# Fitting a nanobody to the strands of DmpM

How do you grip a surface that mixes oily side chains, acidic groups and exposed backbone? A binder must cover the oily parts while offering partners to the polar atoms it screens from water. That is the problem at this site on DmpM, the stimulatory component of phenol 2-monooxygenase from Pseudomonas sp.

Target sequence: SSLVYIAFQDNDNARYVVEAIIQDNPHAVVQHHPAMIRIEAEKRLEIRRETVEENLGRAWDVQEMLVDVITIGGNVDEDDDRFVLEWKN

Starting nanobody: EVQLVESGGGLVQPGGSLRLSCAASGFTVSSYIMSWVRQAPGKGLEWIGRIVTARFIQYNPSLQSLVTISRDNSKNTLYLQMNSLRAEDTATYYCARPTEDGFDKYYWGQGTTVTVSS

The predicted pose of the binder on its target:
């Protein structure tokens, strides 16, 4: 399988990020658990600062979400504007 | 199969420095969150820190001035640099990686023992 994944602690800030992920990654599958929100996608998952900021209504740094991240799986490609998980091979 | 092997432990005098290694096989260290944890004799587990990305590393606030976590992707190895060691740093040190489902289960190494003593 070439699934990438990211899981967040289930809190208010994480929910805004999750909603932005859903908007930008229509192929992603979201799984809600009592204390965790897990997102999986085939091959690639992209988290865009612009979309998260729109949902939050404030400036937001990609690094801010990493405090709430429980686990990831995938090759990380990140800059100030986006965080990408991808299996290229 | 996922394997983690710690090394670099040993006897060190107070004030000394030591770098521990965690050699990983079965996965690429840069694609997963990696953690260091220690257990002093007769005590519970103490979290040292984790590396989430090359740009985001978190530390236990009580240890952050004494330790540095790094990795070498070409060797698929995680490192823990420890400085200004004291007797209370005597412990078995483990590296860990979460399982893919994220429910507080981890792949653990066997640990490497550090003894700080005169």
């Amino acid at each position: 399988s070439s699934l990438v994944y990211i899981a967040f602690q289930d809190n208010d800030n994480a929910r805004y990020v999750v909603e932005a992920i859903i908007q930008d990654n229509p192929h992603a599958v979201v799984q809600h658990h009592p204390a965790m929100i897990r997102i999986e996608a085939e091959k690639r998952l992209e988290i865009r600062r612009e979309t998260v900021e729109e949902n939050l209504g404030r400036a937001w740094d990609v690094q801010e979400m990493l405090v709430d991240v429980i686990t990831i799986g995938g090759n990380v490609d990140e800059d100030d504007d986006r965080f990408v998980l991808e299996w290229k091979n | 199969e996922v394997q983690l092997v710690e090394s670099g432990g040993g006897l060190v005098q107070p004030g000394g420095s030591l770098r521990l290694s965690c050699a990983a096989s079965g996965f690429t260290v840069s694609s997963y969150i990696m953690s260091w944890v220690r257990q002093a004799p007769g005590k519970g587990l103490e979290w040292i820190g984790r590396i989430v990305t090359a740009r985001f590393i978190q530390y236990n606030p009580s240890l952050q001035s004494l330790v540095t976590i790094s990795r070498d992707n070409s060797k698929n190895t995680l490192y823990l640099q420890m400085n200004s060691l004291r007797a209370e740093d005597t412990a078995t040190y483990y590296c860990a990686r979460p399982t893919e489902d994220g429910f507080d289960k981890y792949y653990w190494g066997q640990g490497t023992t550090v003894t700080v003593s005169s």

All structures and changes in binding here are predicted by computation, not measured. A script makes each variant from the parent sequence, the best design so far, and the two are compared. Numbering runs sequentially along each chain, without an antibody scheme. Changed residues always belong to the nanobody, whose binding loops are CDR1, CDR2 and CDR3.

## 1. What do Tyr32 to Met and Ile33 to Gly do?

In CDR1, Tyr32 rests against target Gly73, and Ile33 against Thr71 and Ile72.

Result: Predicted affinity falls sharply, and the nanobody cannot be placed reliably. Glycine probably removes packing and loosens the loop, though methionine may share the blame.

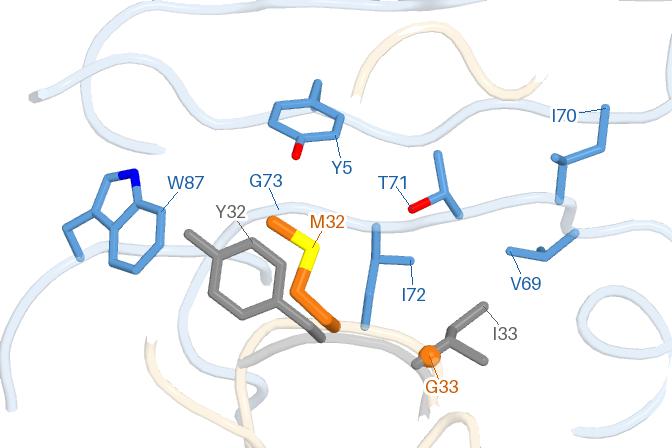
Tyr32 to Met and Ile33 to Gly near target Thr71, Ile72 and Gly73, with old side chains gray, new ones orange and target residues blue. Throughout, dashed lines are the polar contacts of just the one model drawn; the text follows the consensus of the predictions, so the two can differ.

## 2. What about Ser31 to Asn and Thr53 to Leu?

Ser31, in CDR1, pairs backbones with target Gly74, touches Trp87 and hydrogen-bonds to Asn75. Thr53, in CDR2, hydrogen-bonds to target Glu78 and touches Phe83.

Result: The modelled interaction gets much weaker, with no trustworthy arrangement of the complex. Either larger side chain might crowd its site.

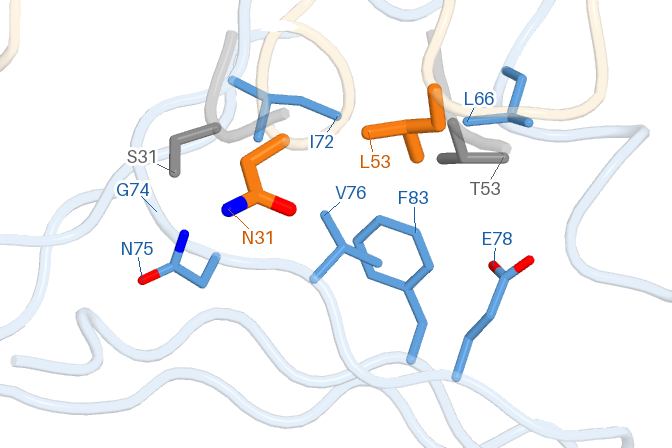
Ser31 to Asn and Thr53 to Leu, with target Gly74, Asn75, Glu78 and Phe83.

## 3. How does Arg55 to Tyr fare?

Arg55, in CDR2, lies against target Glu78 and forms a salt bridge with Asp80.

Result: The change is predicted to impair binding. Tyrosine still touches Glu78 but loses the salt bridge, a plausible cost beside this acidic patch. Binder Ile33 and Thr53 also lose some packing.

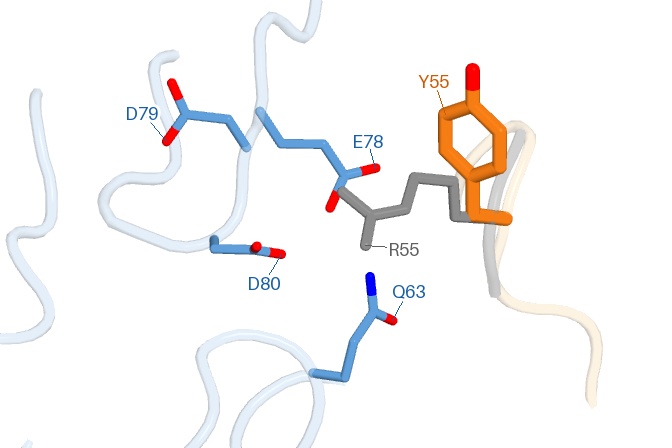
Arg55 to Tyr beside target Glu78 and Asp80.

## 4. What follows from Ser31 to Leu, Pro98 to Met and Asp101 to Trp?

Ser31 meets target Gly74, Asn75 and Trp87. In CDR3, Pro98 rests on target Thr71, while Asp101 grazes Met36 and Arg38.

Result: The predicted effect is strongly negative. Leu31 keeps the backbone pairing but loses the Asn75 hydrogen bond and Trp87 contact. Met98 shifts to target Ile70, and Trp101 meets Arg38. Packing is lost elsewhere, suggesting that the combined bulk disturbs the fit.

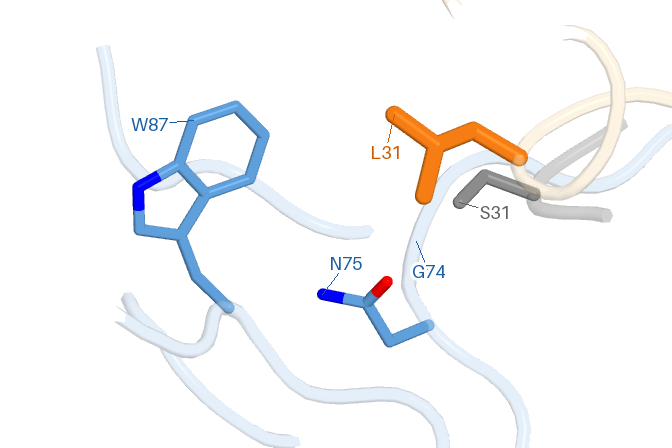
Ser31 to Leu beside target Gly74, Asn75 and Trp87.

## 5. What do Thr28 to Asp, Tyr32 to His and Tyr106 to Phe do?

Only Tyr32 steadily touches the target, at Gly73.

Result: Predicted affinity is about unchanged. His32 hydrogen-bonds to target Tyr5 and the Ile72 backbone, while Asp28 and Phe106 find no lasting partner. Binder Thr53 loses its Glu78 bond, so gains and losses may cancel.

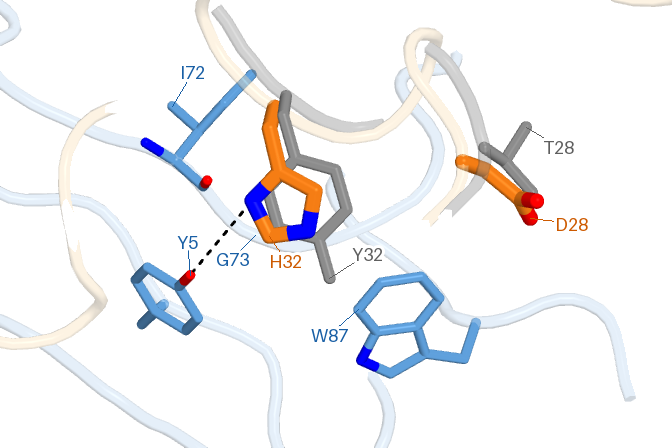
Tyr32 to His and Thr28 to Asp, with target Tyr5, Ile72 and Gly73.

## 6. What about Ser30 to His, Tyr32 to Asn and Phe103 to Tyr?

Ser30 skims target Gly74 and Val76, Tyr32 covers Gly73, and CDR3's Phe103 contacts target His33 and Met36.

Result: The modelled interaction holds roughly steady. His30 hydrogen-bonds to target Asn75 and Tyr103 to the Pro34 backbone, but Asn32 hardly reaches the target, perhaps offsetting them.

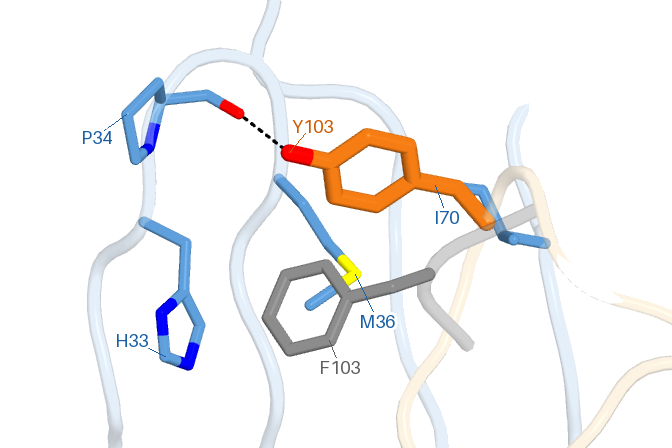
Phe103 to Tyr among target His33, Pro34, Met36 and Ile70.

## 7. How do Ser30 to Asn and Tyr32 to His fare?

Ser30 sits at the interface's fringe, and Tyr32 leans on target Gly73.

Result: Predicted affinity rises slightly, and both changes enter the parent sequence. Asn30 remains peripheral, while His32 hydrogen-bonds to the backbone of target Ile72. That bond may help, though neither change is tested alone.

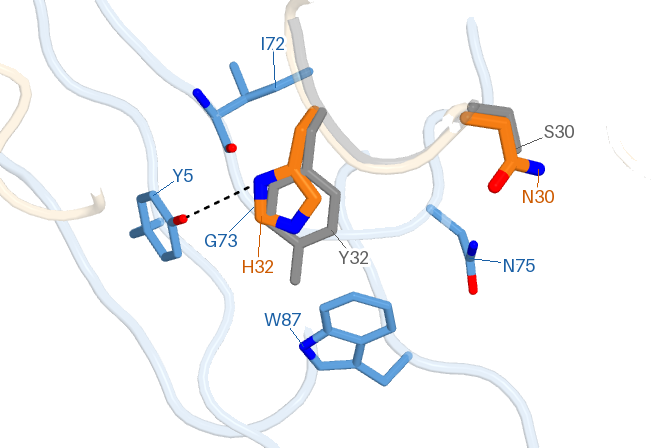
Ser30 to Asn and Tyr32 to His near target Ile72, Gly73 and Asn75.

## 8. What comes of His32 to Tyr, Ile33 to Val and Thr53 to Ser?

His32 bonds to target Ile72, Ile33 covers Thr71 and Ile72, and Thr53 meets Val76, Glu78 and Phe83.

Result: The predicted effect is about neutral. Tyr32 trades its bond for contact with target Gly73 and Trp87, and the smaller Val33 and Ser53 shed packing. Ser53 keeps the Glu78 bond, and new backbone bonds to Glu78 from binder Ala54 and Arg55 may compensate for the losses.

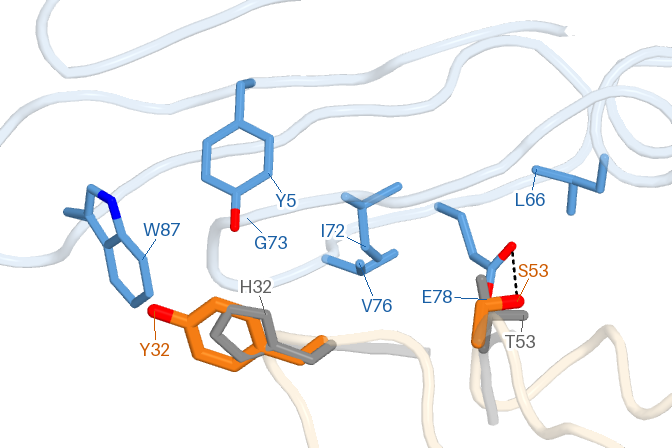
Thr53 to Ser and His32 to Tyr, with target Gly73, Glu78 and Trp87.

## 9. What does Thr99 to Pro do?

Thr99, in CDR3, only brushes target Thr71.

Result: The change is predicted to strengthen binding and is kept. The Pro99 backbone hydrogen-bonds to Thr71. Proline's ring restricts the chain, which may hold its carbonyl ready to accept that bond.

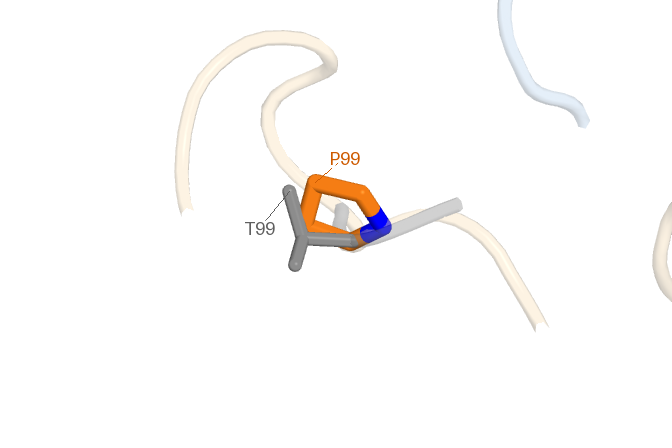
Thr99 to Pro in close-up.

## 10. What about Ile33 to Phe and Ala54 to Pro?

Ile33 lies across target Thr71 and Ile72, while Ala54 scarcely reaches Glu78.

Result: Predicted affinity falls steeply. Phe33 contacts target Val69 and Ile70 instead, and Pro54 has no steady partner. Binder Thr53 leaves Val76 and Phe83, suggesting that the aromatic ring, the proline or both displace CDR2.

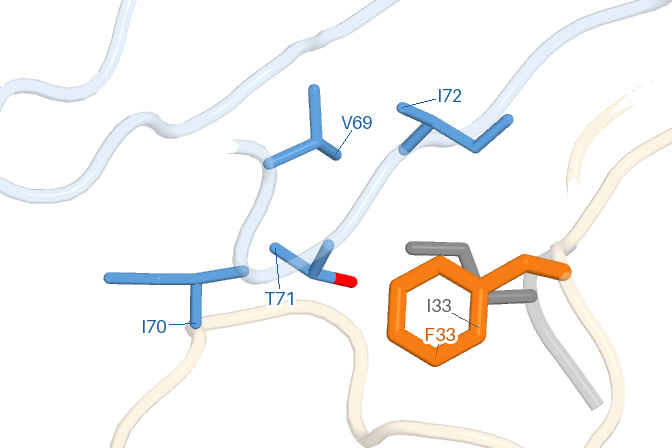
Ile33 to Phe along target Val69, Ile70, Thr71 and Ile72.

## 11. How do Thr28 to Asp, Ser31 to Ala and Lys105 to Pro fare?

Thr28 and Lys105 lack steady contacts. Ser31 hydrogen-bonds to target Gly74 and Asn75.

Result: The modelled interaction gets slightly stronger, and all three changes carry forward. Ala31 keeps the Gly74 backbone pairing and nestles against Asn75 and Trp87, while Pro105 stays unengaged. Asp28 now bonds to Asn75, perhaps because removing serine's hydroxyl frees that partner.

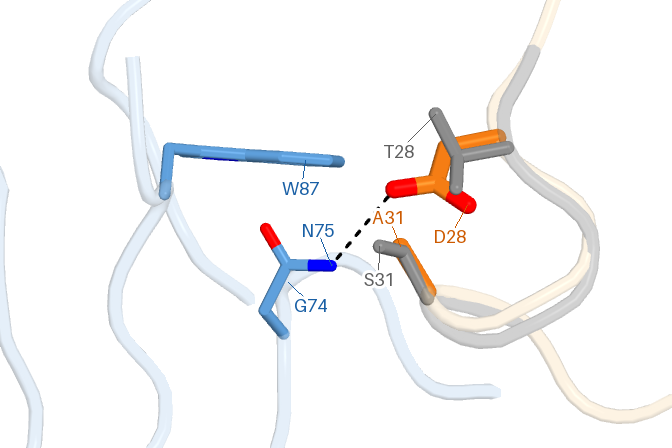
Ser31 to Ala and Thr28 to Asp near target Gly74, Asn75 and Trp87.

## 12. What follows from Ile33 to Val, Thr53 to Ile and Phe56 to Tyr?

Ile33 now spans target Val69, Thr71 and Ile72. Thr53 bonds to target Glu78, and Phe56 covers Gln63, Leu66 and Val67 on a target helix.

Result: The combination is predicted to weaken binding. Val33 loses Val69, Tyr56 loses Val67, and Ile53 gains Leu66 but cannot bond to Glu78. New contacts apparently do not repay these losses.

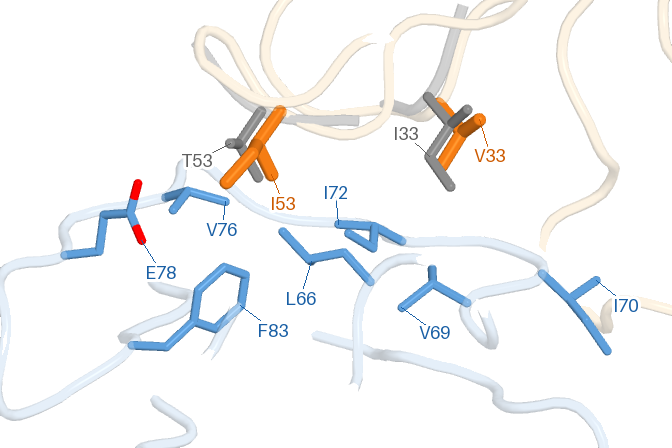
Thr53 to Ile and Ile33 to Val, with target Leu66, Val69 and Glu78.

## 13. What do Ala31 to Ser and His32 to Tyr do?

Ala31 touches target Gly74, Asn75 and Trp87, and His32 bonds to the Ile72 backbone.

Result: The predicted effect is large and negative. Ser31 bonds to Asn75 while binder Asp28 lets go, and Tyr32 exchanges its bond for contact with target Gly73 and Trp87. Either lost bond could contribute.

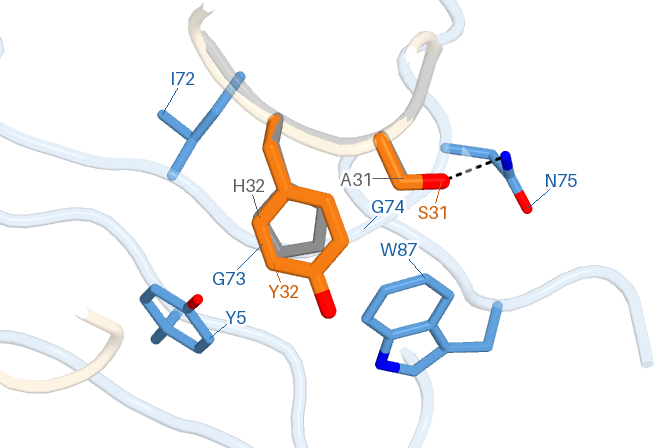
Ala31 to Ser and His32 to Tyr near target Ile72, Asn75 and Trp87.

## 14. What about Asn30 to Thr, His32 to Val and Arg55 to Leu?

Asn30 is peripheral, and His32 bonds to target Ile72. Arg55 now touches target Glu78 and bonds through its backbone to Gln63.

Result: Predicted affinity hardly moves. Thr30 and Val32 make only glancing contact, suggesting that the histidine bond is dispensable. Leu55 preserves arginine's contacts and, unlike in variant 3, there is no salt bridge to lose.

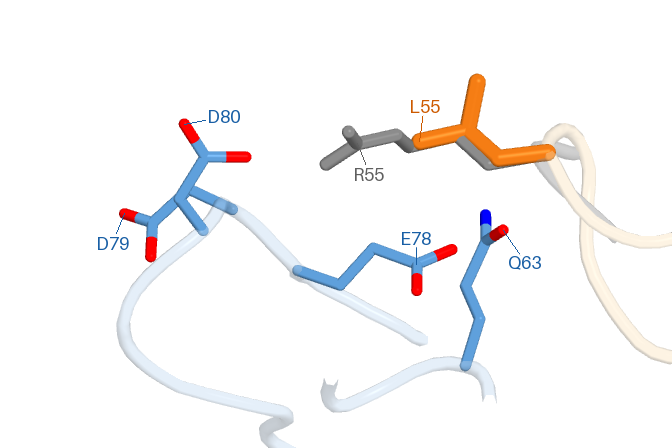
Arg55 to Leu beside target Gln63, Glu78 and Asp80.

## 15. How does Thr53 to Asp fare?

Thr53 sits against target Val76 and Phe83 while hydrogen-bonding to Glu78.

Result: The change is predicted to impair binding severely, and no dependable placement emerges. A carboxylate here would probably repel Glu78 and be costly to bury beside oily side chains.

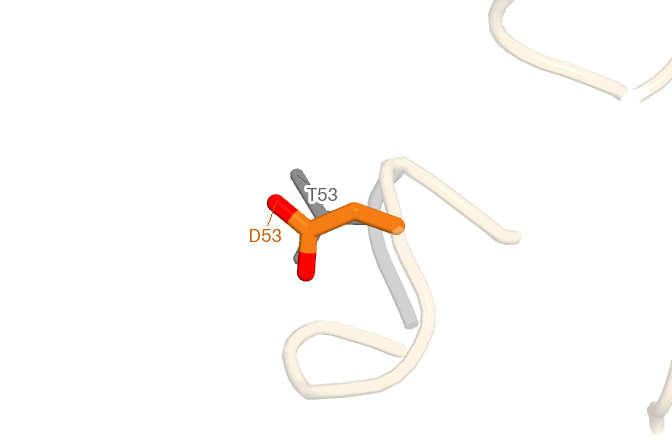
Thr53 to Asp, with the parent nanobody overlaid on the variant's pose.

## 16. What comes of Ala31 to Thr, Ile33 to Pro and Gly102 to Leu?

Ala31 pairs with target Gly74, Ile33 spans Val69, Thr71 and Ile72, and Gly102 skims Met36, Ile70 and Thr71.

Result: The modelled interaction gets far weaker. Thr31 keeps alanine's contacts and Leu102 reaches target His33 and Met36, but Pro33 retains only Ile72. Binder Asp28 loses its bond, and His32 and Arg50 switch partners, possibly reflecting a distorted CDR1.

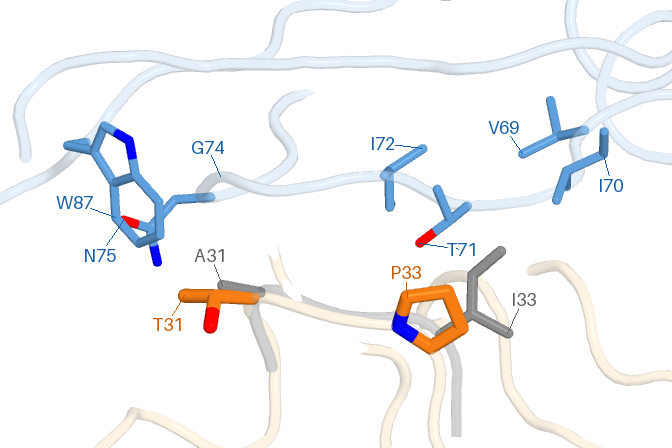
Ala31 to Thr and Ile33 to Pro near target Thr71, Ile72 and Asn75.

## 17. What about Ala31 to Ser, His32 to Tyr and Ile33 to Val?

These CDR1 residues follow the target chain from Val69 to Asn75.

Result: Predicted affinity falls a long way. Ser31 replaces binder Asp28 as Asn75's partner, Tyr32 rests on target Gly73 and Trp87, and Val33 keeps only Thr71. Variant 8 tolerates the latter two changes in another context, casting suspicion on serine.

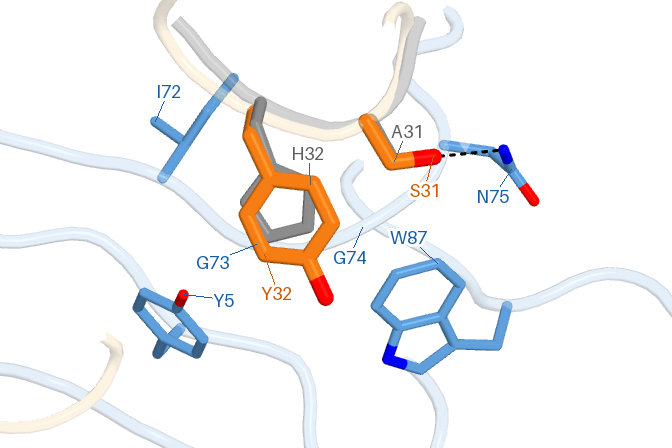
Ala31 to Ser and His32 to Tyr, with target Gly73, Asn75 and Trp87.

## 18. What does Ala31 to Ser do alone?

Ala31 lies against target Gly74, Asn75 and Trp87.

Result: This single change is predicted to weaken binding greatly. Ser31 keeps the backbone pairing and bonds to Asn75, but binder Asp28 again loses its bond. The hydroxyl probably competes with a more valuable, charged partner.

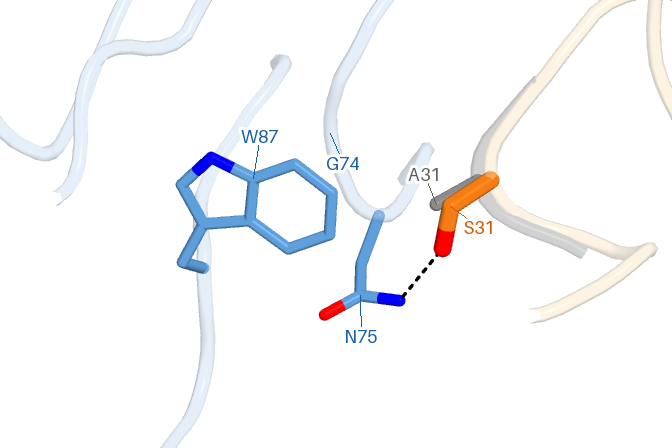
Ala31 to Ser beside target Gly74, Asn75 and Trp87.

## What does DmpM want from a binder?

The best design is variant 11, whose predicted binding is far stronger than the starting nanobody's. It carries Thr28 to Asp, Ser30 to Asn, Ser31 to Ala, Tyr32 to His, Thr99 to Pro and Lys105 to Pro, and its interface is modelled with confidence.

Final sequence: EVQLVESGGGLVQPGGSLRLSCAASGFDVNAHIMSWVRQAPGKGLEWIGRIVTARFIQYNPSLQSLVTISRDNSKNTLYLQMNSLRAEDTATYYCARPPEDGFDPYYWGQGTTVTVSS

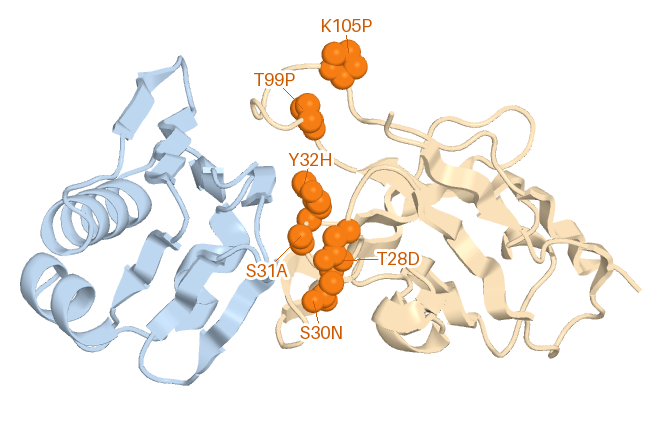
The final complex, with the target pale blue, the nanobody pale orange and changed side chains as orange spheres.

The predictions favor a close fit along the target's Thr71 to Asn75 stretch. On the binder, that means a small alanine at 31, Asp28 to partner target Asn75, a branched hydrophobic residue at 33 and proline at 99. Positions 30 and 32 are more permissive.

In CDR2, they favor a small hydroxyl-bearing side chain at 53 for target Glu78. Binder Arg50 bonds to target backbone, while hydrophobic Val52 and Phe56 cover the helix, though none is tested alone.

The clearest things to avoid are serine at 31 alongside Asp28, aspartate at 53, and tyrosine at 55 where it displaces a salt bridge. Larger residues at 31 or 53, and glycine, proline or phenylalanine at 33, also look unfavorable in the models, but that evidence comes only from combined changes.